The starting design is a 66-residue minibinder with three strands and a helix, set against a PAAR domain-containing protein from the Burkholderia cepacia complex.

Target sequence: MTTFYAVVAGDPLDSGGYVLDGGNGGTIAGDDGTRRRIAFVGQWAWCSTCESVGTIEAAPGAPANGPMRDFAHAGRIQALSNDWVRCRCERAPRIVSRYGRKWKIEAPGCDTGYTDASRGCVIRL

Starting binder sequence: GKILFKFKFYLDDGYDLIPKEGEIIASENASNEEIFQAAYERAKLYLKKYKAINVFINQAVEIKRV

Modelled complex:
């Protein structure tokens, strides 16, 4: 069982910088009540180390279960804690979930069969 | 044959993400992508009812053959 957290606009990168507001999608409240827009793979983040805008990518080994899918935007998947930002840095920075941690995803991998049906995978018997 | 799936989704009303559940029937030979696409088409019916701007599909679970 591994816990992942939602990524929202404003979440920091471990290299400095933050996830940019993608302009669509609902918001979730942080601990202080501030609502921030939920982020998806394919949206953008600013990296302050290399001073470039990068694209959010799902981390290697990220769960196939649990992320929401946005079929209005080509089926893009919800971004999660530790997802990568493909900027100019040689090592892609990781996103540190800070402001959306009330949204948790408890996931075994999709290909491990039935264990937790709360994820974005089709489960067949 | 046909299979009944229960699916989970979220309504996006521009402010909040509201969890919902629904059901679809799909061919036993449907791919995972076809099942998610069918769930999405079914979930879109809630947009007008709840004045939402989008829906996000979370999962689908086989319940029974029909």
């Amino acid at each position: 069982m591994t816990t992942f957290y939602a990524v929202v606009a404003g979440d920091p990168l471990d290299s400095g910088g933050y996830v940019l507001d993608g302009g669509n999608g609902g918001t979730i409240a942080g601990d202080d009540g501030t609502r921030r827009r939920i982020a998806f793979v394919g949206q953008w983040a600013w990296c302050s180390t290399c001073e470039s805008v990068g694209t959010i990518e799902a981390a290697p080994g990220a769960p196939a279960n649990g992320p929401m899918r946005d079929f209005a935007h080509a089926g893009r998947i919800q971004a999660l804690s530790n997802d990568w930002v493909r900027c100019r840095c040689e090592r892609a920075p990781r996103i540190v979930s800070r402001y959306g941690r009330k949204w948790k995803i408890e996931a075994p991998g999709c290909d491990t069969g039935y264990t937790d049906a709360s994820r974005g995978c089709v489960i067949r018997l | 044959g046909k299979i009944l799936f229960k699916f989970k989704f979220y309504l996006d009303d521009g402010y909040d993400l509201i969890p919902k559940e629904g059901e679809i029937i799909a061919s036993e030979n449907a791919s995972n992508e076809e099942i998610f696409q069918a769930a999405y088409e079914r979930a879109k019916l809630y947009l007008k009812k709840y004045k939402a701007i989008n829906v996000f599909i979370n999962q689908a679970v086989e319940i029974k053959r029909v």

All structures and changes in binding described here come from computation, with none measured in the laboratory.

The binder's third strand makes backbone hydrogen bonds through I57 to target R69, and through A60 and E62 to target I123. Its helix rests on target F71 and the stretch from G120 to V122. Binder Y10, L17 and F56 cover a largely nonpolar patch formed by target I38, F40, M68 and W103, while binder D16 and E33 form salt bridges with target R35 and R69, respectively. This design is the running best until another surpasses it.

What happens with N54H, in the binder's third strand?

Prediction: The replacement is expected to hurt badly. N54 hydrogen-bonds to target D70, whereas the histidine design has no reliable pose. The ring may be unable to put a donor where the small amide does, though no new contacts can be read to check this.

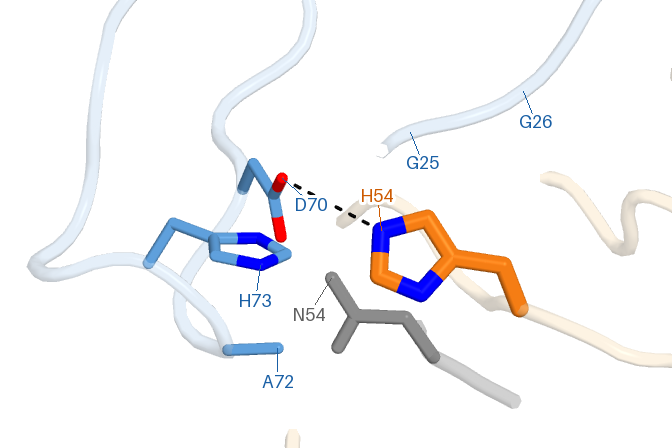
N54H near target D70, A72 and H73, with the old side chain gray, the new one orange and target residues blue. The close-ups each come from a single predicted structure, whose polar contacts are dashed; only those that persist from model to model count as bonds in the text.

How does A60M fare, farther along the same strand?

Prediction: It underperforms in silico. Methionine keeps alanine's backbone hydrogen bond to target I123 and adds packing on target V122, but the binder sits differently. The longer side chain probably cannot fit without moving the binder.

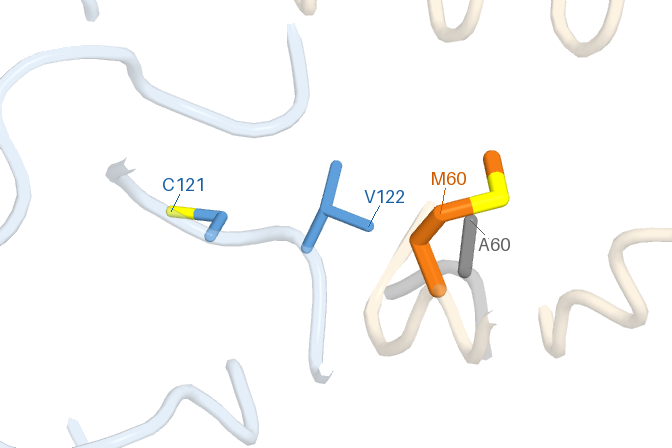
A60M near target C121 and V122, with the old binder laid onto the new pose.

What does L17S do in the second strand?

Prediction: It is predicted to impair binding severely. Leucine lies against target G26, I38 and W103, and with serine the binder cannot be placed with confidence. A short, polar side chain presumably leaves this greasy patch uncovered.

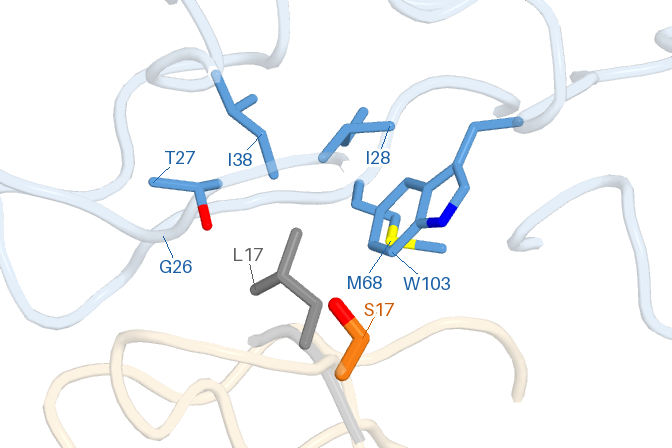
L17S beside target G26, I38 and W103.

And L17F, at the same position?

Prediction: Binding is expected to stay about the same. Phenylalanine retains leucine's partners and also reaches target T27 and M68. The site seems to need nonpolar bulk, but the extra reach earns nothing, so L17 stays.

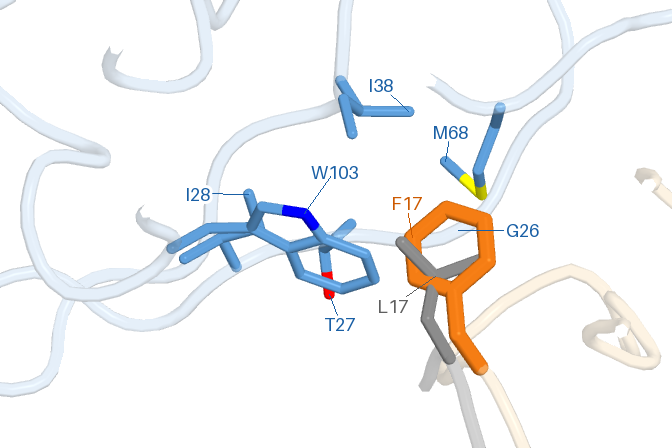
L17F among target G26, T27, I38, M68 and W103.

What about A60I, in the third strand?

Prediction: This design underperforms by a wide margin in silico. Where alanine bonds to the backbone of target I123, isoleucine yields no dependable arrangement. It usually suits strands, so crowding is a likelier cause than backbone preference, as with methionine.

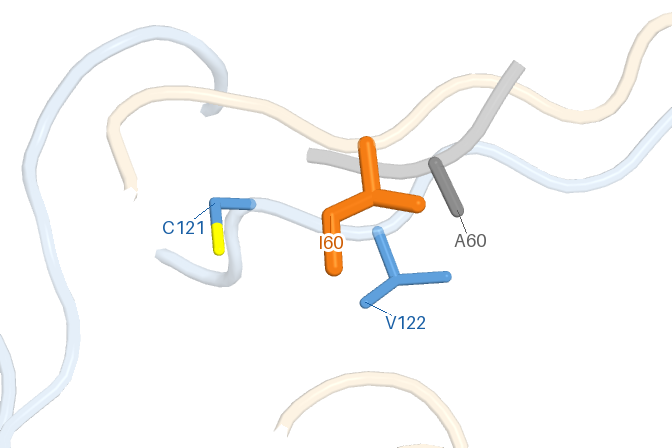
A60I next to target C121 and V122.

How does the third strand respond to F56Q?

Prediction: A large loss of binding is predicted. F56 packs against target F40, M68 and D70, and the glutamine design finds no convincing pose. A polar amide is probably a poor cover for the phenylalanine and methionine it would face.

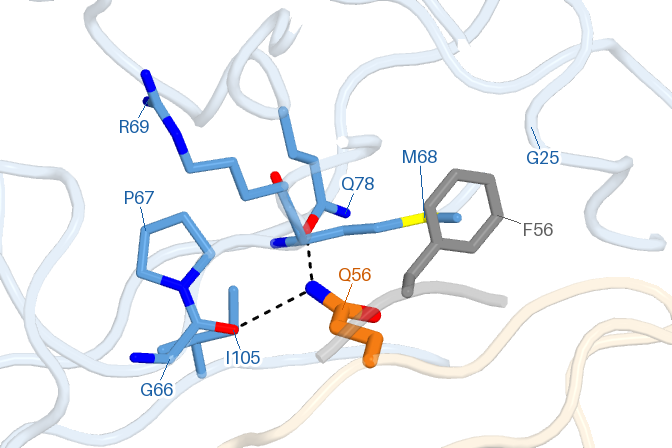
F56Q near target P67, M68 and R69.

What follows from Y40R, on the helix?

Prediction: It is expected to hurt greatly. Tyrosine rests on target F71, while arginine leaves the binder's placement uncertain. A flexible, charged chain may be unable to stand in for one ring lying against another.

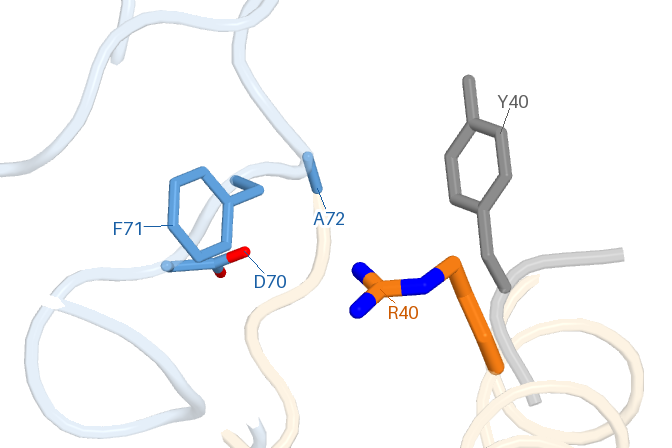
Y40R beside target D70, F71 and A72.

What about F36L, one helical turn earlier?

Prediction: It outperforms the starting design in silico and becomes the running best. Leucine touches the same target residues as phenylalanine: F71, G120, C121 and V122. The contacts therefore do not explain the gain, though a smaller nonpolar side chain may fit more comfortably.

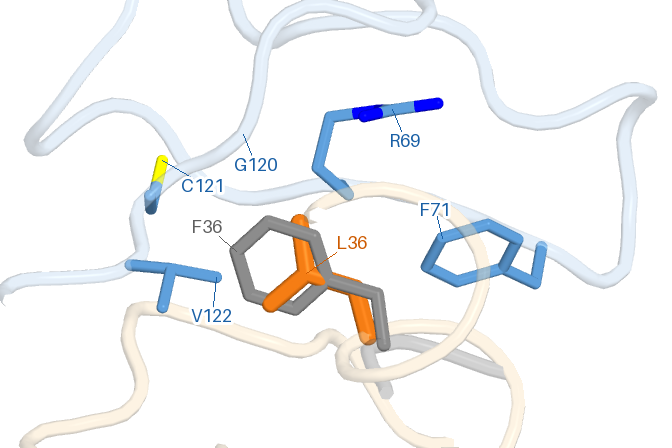
F36L against target F71, G120, C121 and V122.

With L36 in place, what does Y10V do in the first strand?

Prediction: It is predicted to improve binding substantially and joins F36L in the running best. Valine packs on target M68 and W103, just as tyrosine does, but its surroundings adjust. Binder D12 gains packing on target G25, L17 reaches target I28, and Y15 gains a backbone hydrogen bond with target T27 while losing one to target R35. Binder L36 and F56 let go of target F71 and G25, respectively. A compact, strand-favoring side chain may let this edge of the binder settle more snugly.

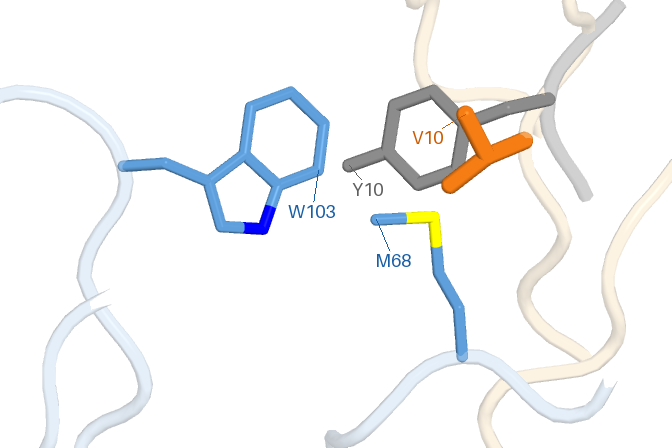
Y10V facing target M68 and W103.

How does Y40L fare on the helix?

Prediction: It falls far behind the running best in silico. Leucine still touches target F71, and binder L36 regains it, but the pose shifts. Binder F5 loses target V122, N32 its hydrogen bond to target R124, and Q37 its packing on target F71. Together with the arginine result, this suggests that tyrosine's broad ring helps seat the helix.

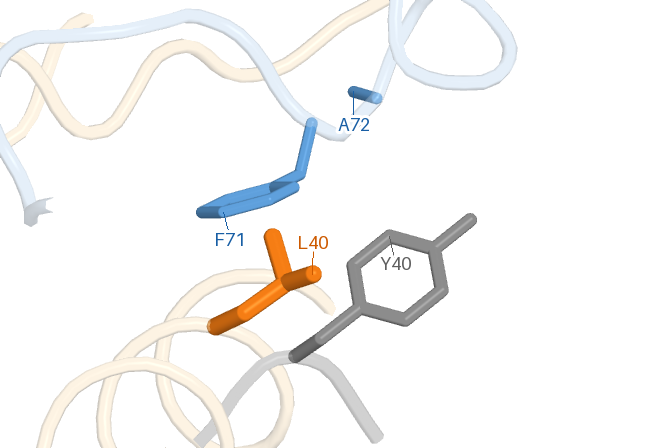
Y40L next to target F71 and A72.

What is the effect of E28V, in a binder loop?

Prediction: It is expected neither to help nor to hurt appreciably. Both glutamate and valine only graze target R124, so the charge apparently contributes little. E28 remains.

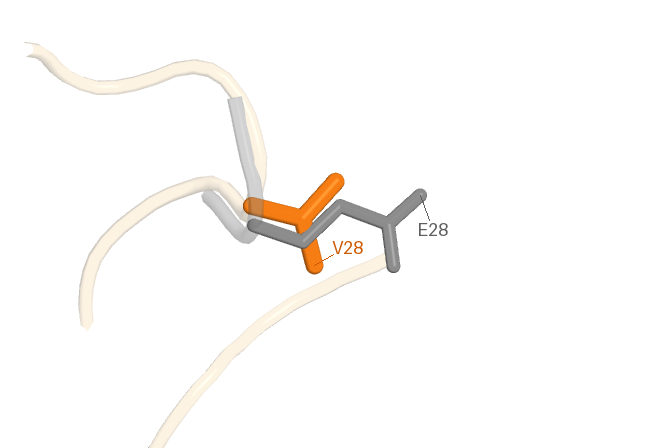
E28V, with no target residue near enough to be drawn.

And F5Y, in the first strand?

Prediction: The design runs about level in silico. Tyrosine preserves the packing on target V122 and adds a hydrogen bond to target R124. That bond may merely replace one with water, and F5 is kept.

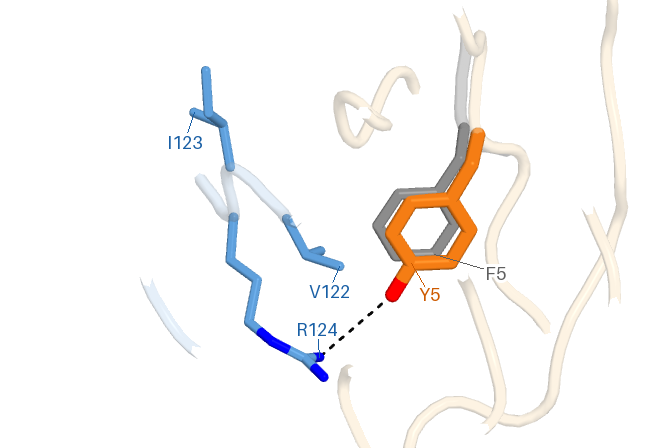
F5Y near target V122, I123 and R124.

What does N54H do now that the binder carries V10 and L36?

Prediction: It is again predicted to impair binding sharply. This time there is a pose to inspect, in which histidine loses the hydrogen bond to target D70 and only brushes target N24 and H73. Binder L17 picks up target M68, but E33 loses its salt bridge to target R69 and Q37 its contact with target F71. Asparagine seems to anchor this region.

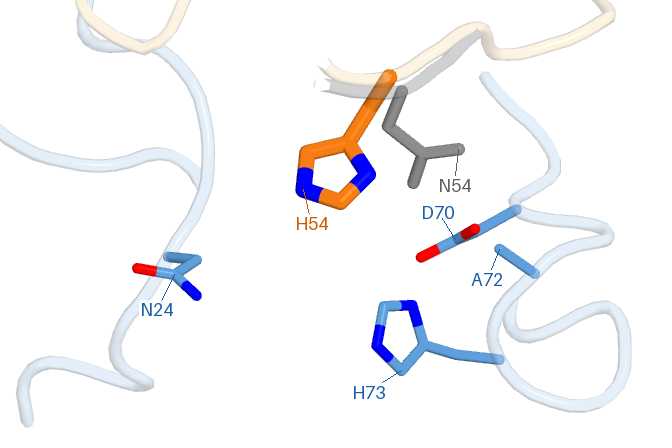
N54H among target N24, D70, A72 and H73.

What happens on the helix with L36H?

Prediction: It is expected to hurt considerably. In the running best, leucine packs on target G120 and V122, whereas histidine keeps only G120. Since the larger phenylalanine is tolerated here, polarity is a likelier problem than size.

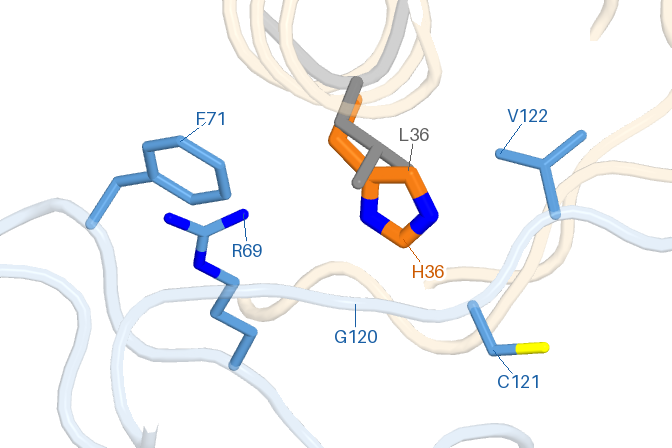
L36H near target F71, G120 and V122.

How about P19R, in the second strand?

Prediction: Little change in binding is predicted. Arginine maintains proline's packing on target W103, plausibly through its long stem, and adds a hydrogen bond to the backbone of target K104. With no clear gain, P19 stays.

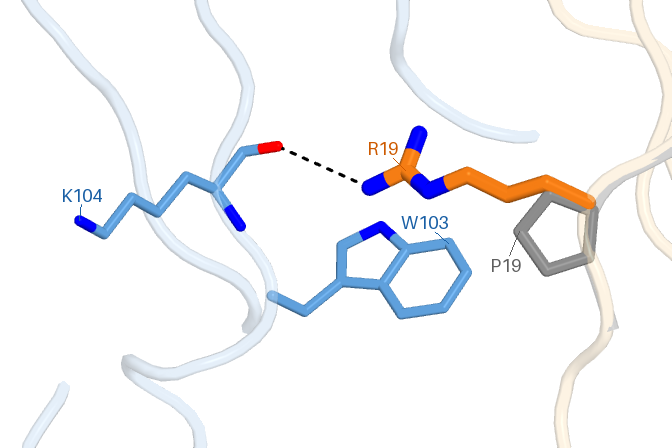
P19R beside target W103 and K104.

What does A60K do in the third strand?

Prediction: It underperforms heavily in silico. Alanine by now makes backbone hydrogen bonds with target C121 and I123, and lysine gives these up to lie against target N65 in a shifted pose. Despite new packing elsewhere, binder F5, P19 and A30 lose their holds on target V122, W103 and R124, respectively. Every larger residue tried here does worse, which points to a shortage of room.

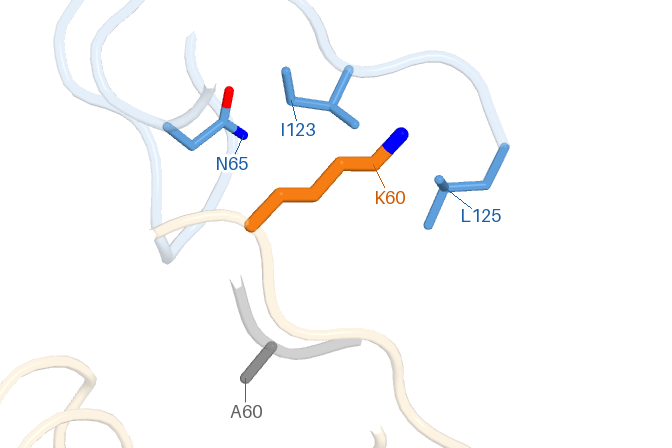
A60K near target N65, I123 and L125, with the old binder laid onto the new pose.

And F56M, in that same strand?

Prediction: It roughly matches the running best in silico. Methionine covers target F40, M68, R69 and D70 as phenylalanine does, although binder Q37 slips off target F71. Set beside the glutamine result, this suggests that nonpolar bulk matters more than a ring. F56 is retained.

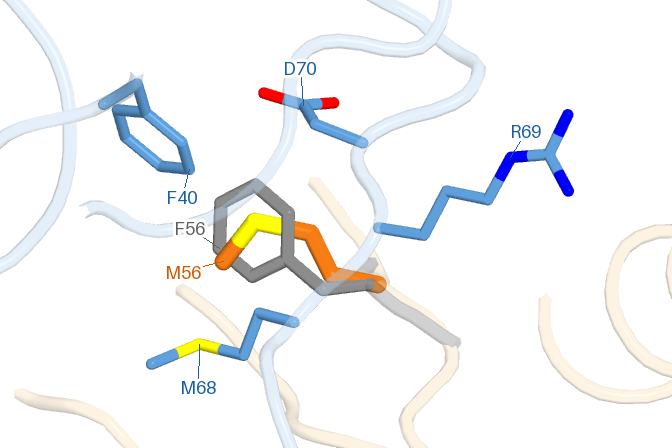
F56M against target F40, M68, R69 and D70.

What follows from P19Y, in the second strand?

Prediction: The replacement is predicted to impair binding markedly. Tyrosine abandons target W103 for hydrogen bonds to the backbone of target K102 and K104, and the binder moves. Binder V10 leaves target M68, while D12 trades target G25 and G26 for a salt bridge with target R35. Since arginine is tolerated, the rigid ring may be the difficulty rather than length.

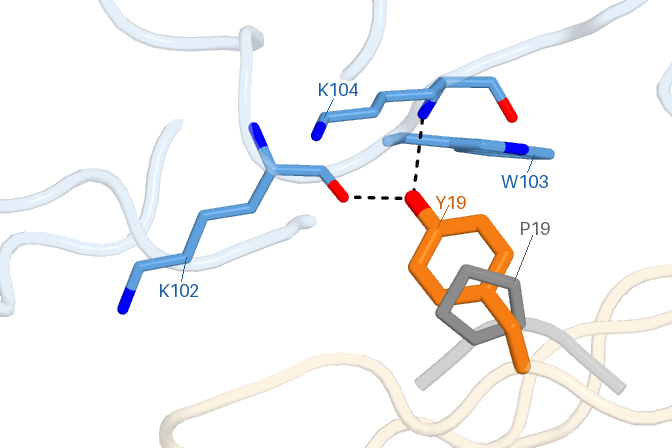
P19Y near target K102, W103 and K104, with the old binder laid onto the new pose.

How does D12H fare in the first strand?

Prediction: It is expected to hurt a great deal. Aspartate packs on target G25 and hydrogen-bonds to the backbone of target G26. Histidine instead packs on G26 and bonds to the backbone of target T27. Binder Y15 loses its own bonds to T27 and its packing on target R35, though it regains a backbone bond to R35. The bulkier ring seems to displace the neighboring binder loop.

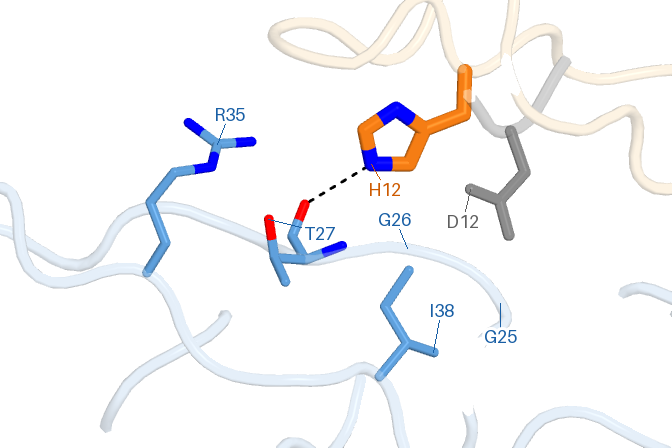
D12H beside target G25, G26, T27 and R35.

The best design overall carries Y10V+F36L. It far outperforms the start in silico, and its interface is predicted with confidence.

Final binder sequence: GKILFKFKFVLDDGYDLIPKEGEIIASENASNEEILQAAYERAKLYLKKYKAINVFINQAVEIKRV

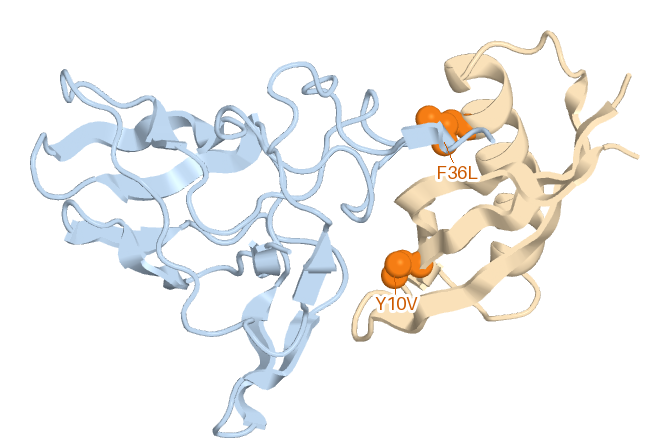
The whole final complex, with the target pale blue, the binder pale orange and the side chains changed by Y10V+F36L as orange spheres.

What, then, does this target want from a binder? The predictions favor nonpolar side chains of well-matched size: a compact valine at binder position 10 against target M68 and W103, leucine or phenylalanine at 17, phenylalanine or methionine at 56, and leucine at 36 against target G120 and V122. They favor keeping binder Y40 on target F71, and a small alanine at 60, where the binder's strand pairs with target C121 and I123. Short polar side chains are preferred at binder positions 12 and 54, with aspartate bonding to the backbone of target G26 and asparagine to target D70.

The predictions argue against polar residues at binder positions 17, 36 and 56, added bulk at 60, histidine at 12 or 54, arginine or leucine at 40, and tyrosine at 19. Extra hydrogen bonds from positions 5 and 19 bring no predicted advantage, so fit in the existing pose appears to matter more than added contacts.